Side-chain preferences of a nanobody against proteasome assembly chaperone 1

The target was proteasome assembly chaperone 1 (psmG1) from Dictyostelium discoideum. Its site consisted mostly of helices and loops contributed by separate stretches of the chain.

Target sequence: MFGFEIQPVRSRNWEIEEEEDQEVVSVEIPKPSISFVNDNYKLEFNNNNDTPFNIIVSTNGSPSIFVKGCFESNQFDEIADISYSDIKPLKTTNTNTVLNNKCTVYRHKIEKSMIFITVQYDLPSERCFGFTELVLNTFKNVSQVLVLDKILNTHYLSQNYTHPIPPFTRAIFNSLFKNDYSLTPLESSNIIENLSASFLTICQVKYIPACSILNLYESHLNIESVQSFTPIVKSIYPQLFNNSSLKQEDITSQFKLMINALNKRNDKGMYM

Starting nanobody: QVQLQESGGGLVQPGGSLRLSCAASGFTFSQFWMSWVRQAPGEGREWVSSINSDSGSTYYADSVKGRFTIARDNVKNTLYLLMDSLKSDDTAVYYCARYTQSGYPNDYWGQGTQVTVSS

Predicted starting complex, target first:
């Protein structure tokens, strides 16, 4: 079922008139490519796979900080990169892995149906369909997609006089995703953009359950913004939190390190 | 200015066929996913079918799968919907719609064309 059965699936994109298209000359949209770390993965994912995957996509900023800091690196296999020829990777230090300008695909070593895609570059809106198509054509048997994303508080529209104080979360999901987790839906006046929009749209037409979790934050990231994903992801995928050897203090320290690196870059006027 | 103009609607008996067309202008048609959406009287809009930018993938609502075919001609900047085995439940205004570049729901709509399947 696609259409008006989804609470609140509609964004206000339908009501926003775009100005006259500014293209004078058609420019081809760059397409992504995926490179597997070895041929065994390439063969496994090129064939029809009977085991359904659950995919978690984390966008740049607080969502990817959450994924990289909340889970030990030894719990994952790095299986692929998704790259564009015009987006160059950046070298990182061993104390900061968040500013790498890469998109890395991980597979959980124990929960082998779990795929993580950490998108640590800023993807222009026009590339989001192509990116999403690549992911969903690569992983042909997908049972659910969860997008961890963010929205700046100044772009958030409340339905009532009371404006919640950031950071907080909202969810938007397609008609196939069952909200058994008491997620707070995003108010219908808000616009969904970029990877949250493209994944929800393409998953809907492919009959894949999909949900986007949006962290609403102020201009500087704080630890509460990153931590806001924990109870939600734990509610949806509790198996990811079983048998963790990480202490909460270590997780908190990793979050703070990555947040400081990102905020330092933003203070230099490079990013919102 | 983005413009979408639907045509080809009409009155048809159950089991009949229609072909809808949508002429597009004011944007680079070949770069956008397109869809058909319909609205029956007194009801909300219902997604019918979508097609990606190069016709490599097509998608259909369960209610129309096997009966409807979406197609596009990127040279003529035209979107099509071939409707076979029409039922009274298919009676609606059919809209041609463009997706945003990020892929979320349609940002521009045509005026619609009426399809009436008399029972």
């Amino acid at each position: 079922m696609f259409g008006f059965e989804i609470q609140p699936v509609r964004s206000r994109n339908w009501e926003i008139e775009e100005e006259e298209d500014q293209e004078v000359v058609s420019v081809e949209i760059p397409k992504p490519s995926i490179s597997f770390v070895n041929d065994n993965y390439k063969l496994e994912f090129n064939n029809n796979n009977d085991t359904p995957f659950n995919i978690i996509v984390s966008t740049n900023g607080s969502p990817s900080i959450f994924v990289k800091g909340c889970f030990e690196s030894n719990q994952f296999d790095e299986i692929a990169d998704i790259s564009y020829s015009d987006i160059k990777p950046l070298k990182t230090t061993n104390t900061n892995t968040v500013l790498n300008n890469k998109c890395t695909v991980y597979r959980h070593k124990i929960e082998k149906s779990m795929i993580f895609i950490t998108v640590q570059y800023d993807l222009p809106s026009e590339r989001c369909f192509g990116f999403t198509e690549l992911v969903l054509n690569t992983f042909k048997n997908v049972s659910q997609v969860l997008v961890l994303d963010k929205i700046l508080n100044t772009h958030y529209l409340s339905q009532n006089y009371t404006h919640p104080i950031p950071p907080f979360t909202r969810a938007i999901f397609n008609s196939l995703f069952k909200n058994d987790y008491s997620l707070t839906p995003l108010e219908s006046s808000n616009i969904i953009e970029n990877l949250s929009a493209s994944f929800l749209t393409i998953c809907q037409v492919k009959y894949i359950p999909a949900c986007s979790i949006l962290n609403l934050y102020e201009s500087h990231l704080n630890i509460e913004s990153v931590q806001s994903f924990t109870p939600i992801v734990k509610s949806i995928y509790p198996q990811l939190f079983n048998n963790s050897s990480l202490k909460q203090e270590d997780i908190t320290s990793q979050f703070k390190l990555m947040i400081n690196a990102l905020n330092k870059r933003n203070d230099k006027g490079m990013y919102m | 200015q983005v413009q979408l103009q639907e045509s080809g609607g009409g009155l048809v008996q159950p089991g009949g066929s229609l072909r809808l067309s949508c002429a597009a202008s004011g944007f680079t048609f070949s770069q956008f996913w397109m869809s058909w959406v319909r609205q029956a009287p007194g009801e909300g809009r219902e997604w019918v079918s979508s097609i990606n930018s190069d016709s490599g993938s097509t998608y259909y609502a369960d209610s129309v799968k096997g009966r409807f075919t979406i197609a596009r001609d990127n040279v003529k900047n035209t979107l099509y919907l071939l409707m076979d085995s029409l039922k009274s439940d298919d009676t609606a205004v059919y809209y041609c719609a463009r997706y945003t570049q990020s892929g979320y729901p349609n940002d521009y709509w045509g005026q619609g064309t009426q399809v009436t399947v008399s029972s």

Every structure and binding outcome here was predicted by computation, not measured. Numbering runs sequentially along each chain rather than by an antibody scheme. Each design was made by mutating the incumbent, the best nanobody so far.

The first design combined Tyr59Val in CDR2 with Gln101Arg in CDR3. Tyr59 had rested against target Val205 and Lys206, and Gln101 against target Glu126. Swapping in the pair was predicted to leave a far weaker binder. No reliable pose emerged. Valine may have been too short to replace the ring, although neither mutation was tested alone.

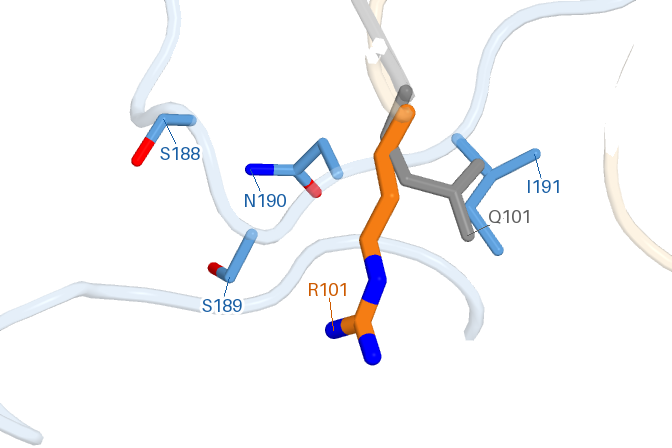
Gln101Arg near target Ser188, Ser189, Asn190 and Ile191 (blue), with the old side chain (gray) overlaid on the pose of the new (orange). Dashes in these pictures mark polar contacts in a single prediction; the text follows the consensus of the predictions, so the two can differ.

The next design paired Phe27Tyr and Trp33Arg in CDR1. Phe27 had no lasting contact, whereas Trp33 lay against target Phe129, Glu133 and Ile202. With these mutations, modelled binding appeared greatly diminished. The nanobody could not be placed with confidence, plausibly because a flexible charge had replaced a broad ring on a largely hydrophobic patch, though Phe27Tyr may have contributed.

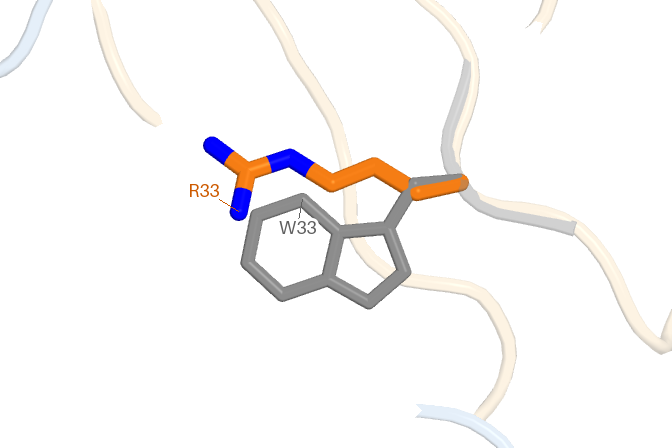
Trp33Arg, with the old binder overlaid on the new pose and no target residue near enough to draw.

Gln101Met and Tyr104Phe altered CDR3 residues that touched target Glu126 and Ile192, respectively. Relative to the incumbent, they made the predicted interaction far weaker. There was no dependable pose to interpret. Both removed polar groups, but which loss mattered was unclear.

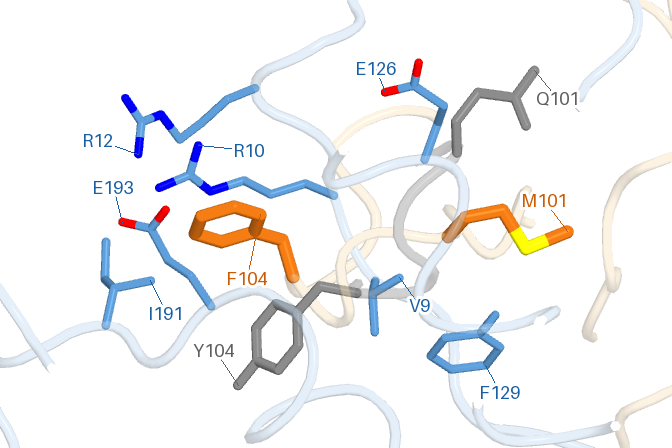
Tyr104Phe and Gln101Met with target Val9, Arg10, Arg12, Glu126, Phe129, Ile191 and Glu193.

Ser50Thr in CDR2 was tried with Gln101Lys. Ser50 had grazed target Val205, while Gln101 met target Glu126. This variant was expected to bind more strongly than the incumbent, and both mutations were kept. In a shifted pose, Thr50 still only grazed Val205, while Lys101 lay against target Ser125 and Glu126. Binder Ser102 gained contact with target Cys128 and a hydrogen bond to the backbone of target Asn194, and the backbone of binder Tyr104 bonded to target Thr201. Lysine probably suited the acidic surroundings, although the earlier arginine design cautioned that positive charge was no guarantee.

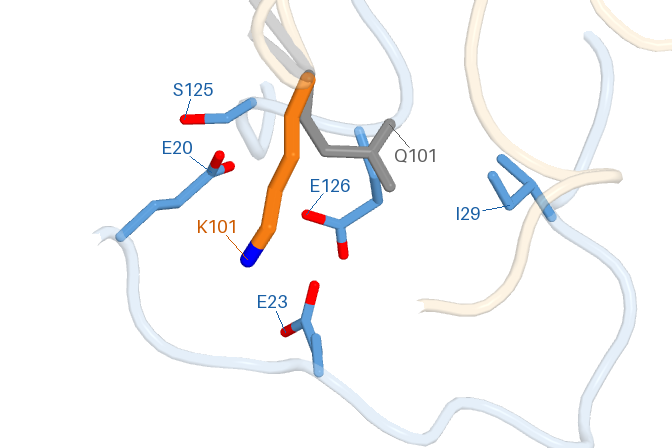
Gln101Lys with target Glu20, Glu23, Ile29, Ser125 and Glu126.

Lys101Met then replaced the side chain beside target Ser125 and Glu126. The computed verdict was a severely impaired binder. The pose changed, and Met101 met target Ala197 instead. Because methionine is similarly long but uncharged, the lysine's amino group seemed important in positioning the loop.

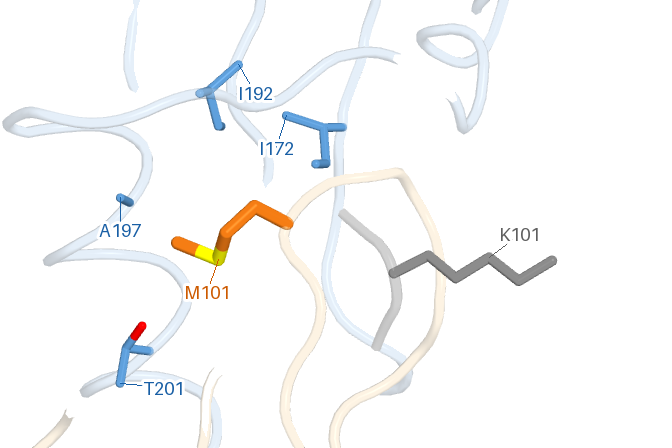
Lys101Met, overlaid in the new pose, with target Ile172, Ile192, Ala197 and Thr201.

Tyr104Ile changed a CDR3 residue that leaned on target Ile192 and Thr201 and bonded to the latter through its backbone. The predicted effect on binding was strongly negative. Ile104 settled against target Ile172, Phe173, Asn174 and Leu200 in a different pose, suggesting that hydrophobicity alone could not substitute for a large, flat ring.

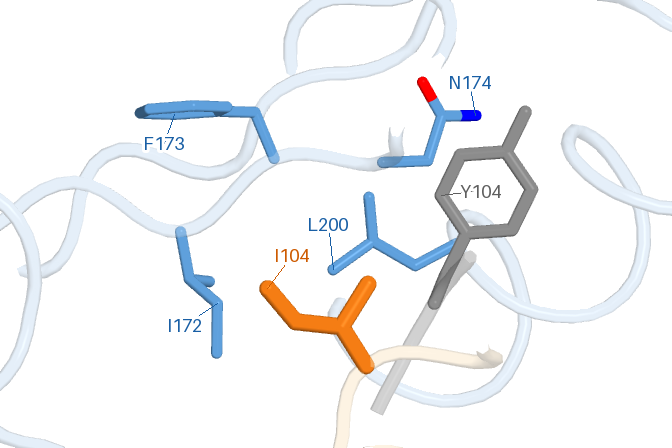
Tyr104Ile, overlaid in the new pose, with target Ile172, Phe173, Asn174 and Leu200.

Thr100Asn altered a CDR3 residue that only brushed target Phe129. Introducing it was predicted to leave the nanobody a much weaker binder. No trustworthy pose resulted, and so slight a contact did not explain the loss.

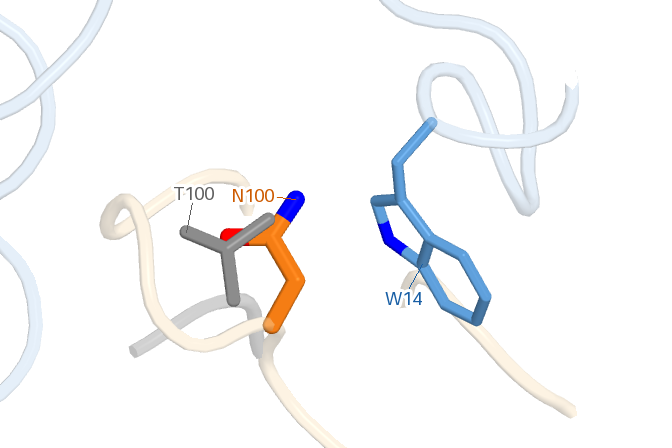
Thr100Asn with target Trp14.

Thr100Val kept the branched shape beside target Phe129 but exchanged the hydroxyl for a methyl group. In its presence, computed binding appeared sharply reduced, and the placement was again uncertain. Perhaps the loop's conformation required both the branching and the hydroxyl of threonine.

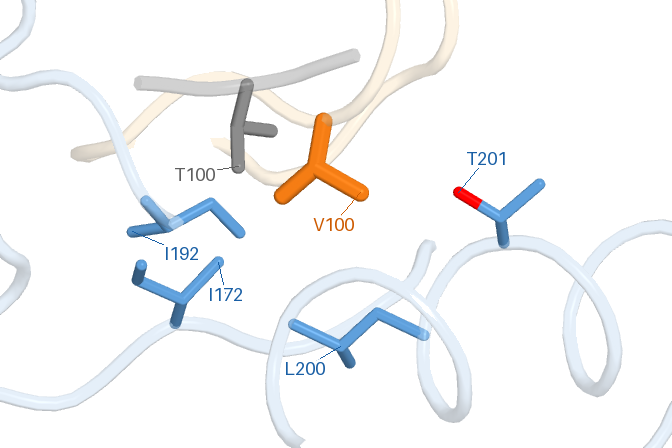
Thr100Val, overlaid in the new pose, with target Ile172, Ile192, Leu200 and Thr201.

Phe32Tyr in CDR1 and Asn106Leu in CDR3 changed residues with no consistent target contact. Compared with the incumbent, they made the modelled interaction stronger, and both were carried forward. Neither new side chain engaged the target steadily, and binder Tyr104 lost its packing against target Thr201. The contacts therefore did not account for the gain.

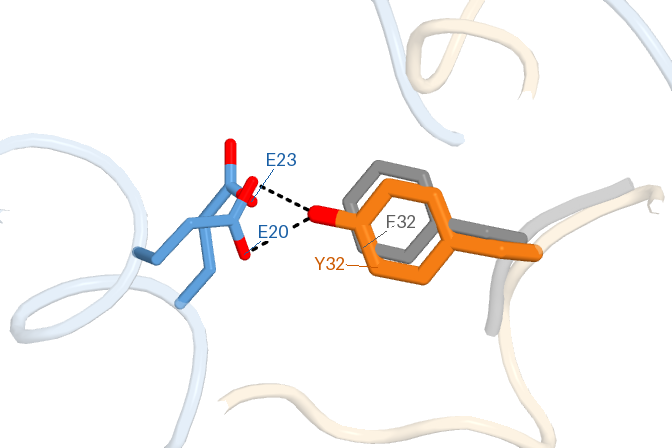
Phe32Tyr with target Glu20 and Glu23.

The reversion Tyr32Phe was combined with Thr100Trp. Tyr32 lacked a steady partner, and Thr100 lightly touched target Phe129. The variant was expected to bind far more weakly than the incumbent. It adopted another pose, with Trp100 just reaching target Ser188. This again suggested a structural role for threonine, although the reversion confounded the comparison.

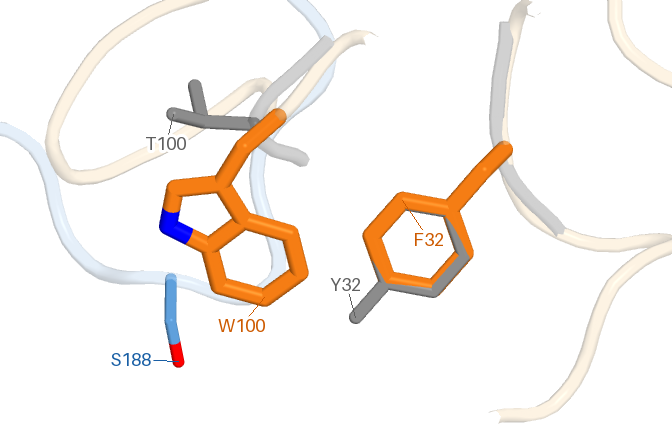
Tyr32Phe and Thr100Trp, overlaid in the new pose, with target Ser188.

Another design joined Tyr32Phe, at the same unengaged position, with Thr50Asp, where threonine skimmed target Val205. The prediction was a greatly impaired binder, with no well-defined pose. A carboxylate beside a hydrophobic residue may have been costly, but its effect could not be separated from the reversion's.

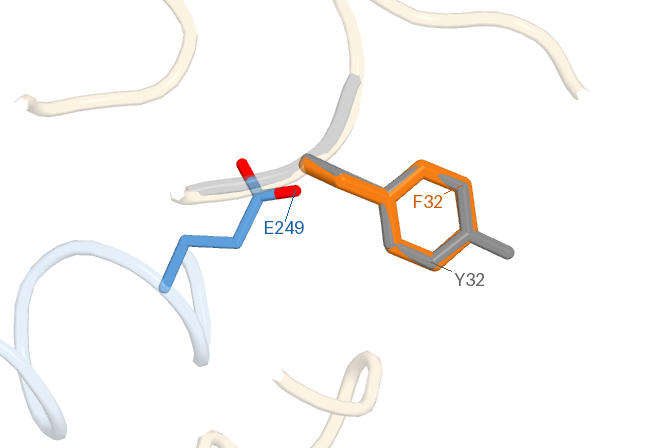
Tyr32Phe, overlaid in the new pose, with target Glu249.

Gln31Arg in CDR1 was paired with Tyr104Trp. Gln31 had hydrogen-bonded to the backbone of target Val27 and touched Ile29. Binder Tyr104 by then contacted target Phe4, Glu5 and Ile192, with its backbone bonded to Thr201. The computed effect on binding was positive, and this design became the incumbent. Arg31 kept the glutamine's contacts and also reached target Val24, resting against it and bonding to its backbone. Trp104 lay among target Phe4, Ile172 and Ile192 and retained the bond to Thr201. As the pose shifted, binder Lys101 formed a salt bridge with target Asp21, and binder Tyr108 and Trp109 met target Arg10 and Ile6, respectively. A longer hydrogen-bond donor and a broader ring could each have helped.

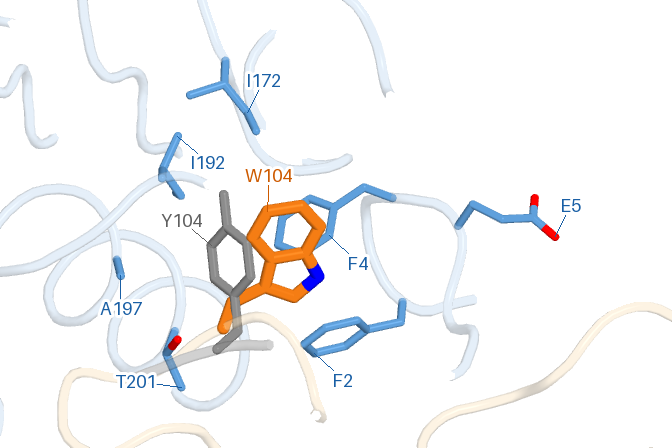
Tyr104Trp with target Phe2, Phe4, Glu5, Ile172, Ile192, Ala197 and Thr201.

Thr28Phe and Arg31Phe placed aromatic rings in CDR1. Thr28 had made glancing contact with target Asp21 and Val25, while Arg31 held target Val24, Val27 and Ile29. The exchange was predicted to leave a weaker binder. In a shifted pose, Phe28 touched target Glu19 and bonded to it through its own backbone, and binder Gln1 engaged target Val9, Arg10 and Ser11. However, Phe31 merely rested on target Val25, binder Lys101 lost target Asp21 and Ser125, and binder Trp47 lost target Phe2. The new contacts apparently did not repay the lost hydrogen bonds and salt bridge.

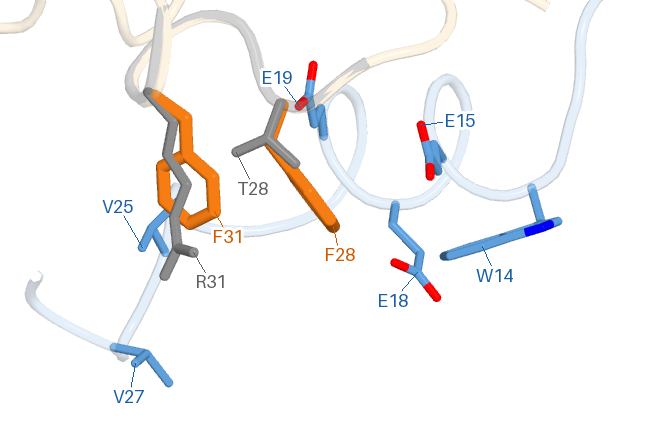
Arg31Phe and Thr28Phe, overlaid in the new pose, with target Trp14, Glu15, Glu18, Glu19, Val25 and Val27.

Arg31Val removed the same arginine from target Val24, Val27 and Ile29, while Pro105Phe replaced a CDR3 proline lying against target Val9 and Ile191. With both present, predicted binding appeared much diminished, and no convincing pose was found. Lost hydrogen bonds, a less constrained loop, or both could have been responsible.

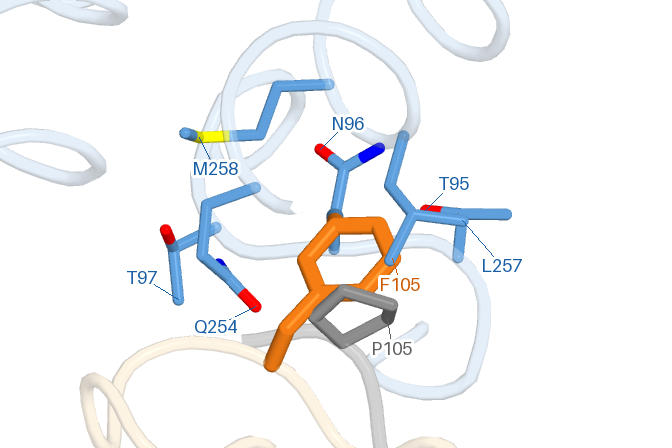
Pro105Phe, overlaid in the new pose, with target Thr95, Asn96, Thr97, Gln254, Leu257 and Met258.

The highest-ranked design carried Gln31Arg, Phe32Tyr, Ser50Thr, Gln101Lys, Tyr104Trp and Asn106Leu. It was predicted to bind far better than the start, through a confidently modelled interface.

Its sequence: QVQLQESGGGLVQPGGSLRLSCAASGFTFSRYWMSWVRQAPGEGREWVSTINSDSGSTYYADSVKGRFTIARDNVKNTLYLLMDSLKSDDTAVYYCARYTKSGWPLDYWGQGTQVTVSS

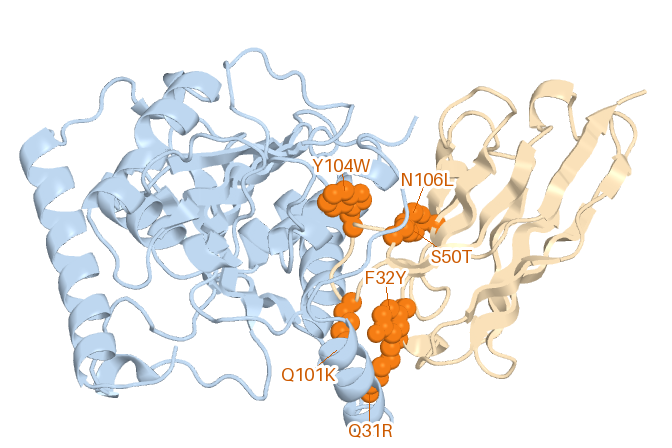
The whole final complex, with the target pale blue, the binder pale orange and side chains differing from the start as orange spheres.

In CDR3, the predictions favored lysine at 101, which ultimately formed salt bridges with target Glu20 and Asp21, and a large aromatic at 104 against target Phe4, Ile172 and Ile192. In CDR1, they favored a long hydrogen-bond donor at 31, tyrosine at 32, which finally bonded to target Asp21, and tryptophan at 33 over target Phe129 and Ile202. Binder Thr50 and Tyr59 covered target Val205, while binder Leu106 was retained without a clear contact. The evidence for these CDR1 and CDR2 residues, and for Leu106, came only from paired mutations.

Single mutations argued most directly against methionine at binder position 101, isoleucine at 104 and replacing Thr100, however marginal its contact looked. Less certainly, the predictions favored keeping Pro105 and avoiding charge at 33 or 50 and hydrophobic side chains at 31.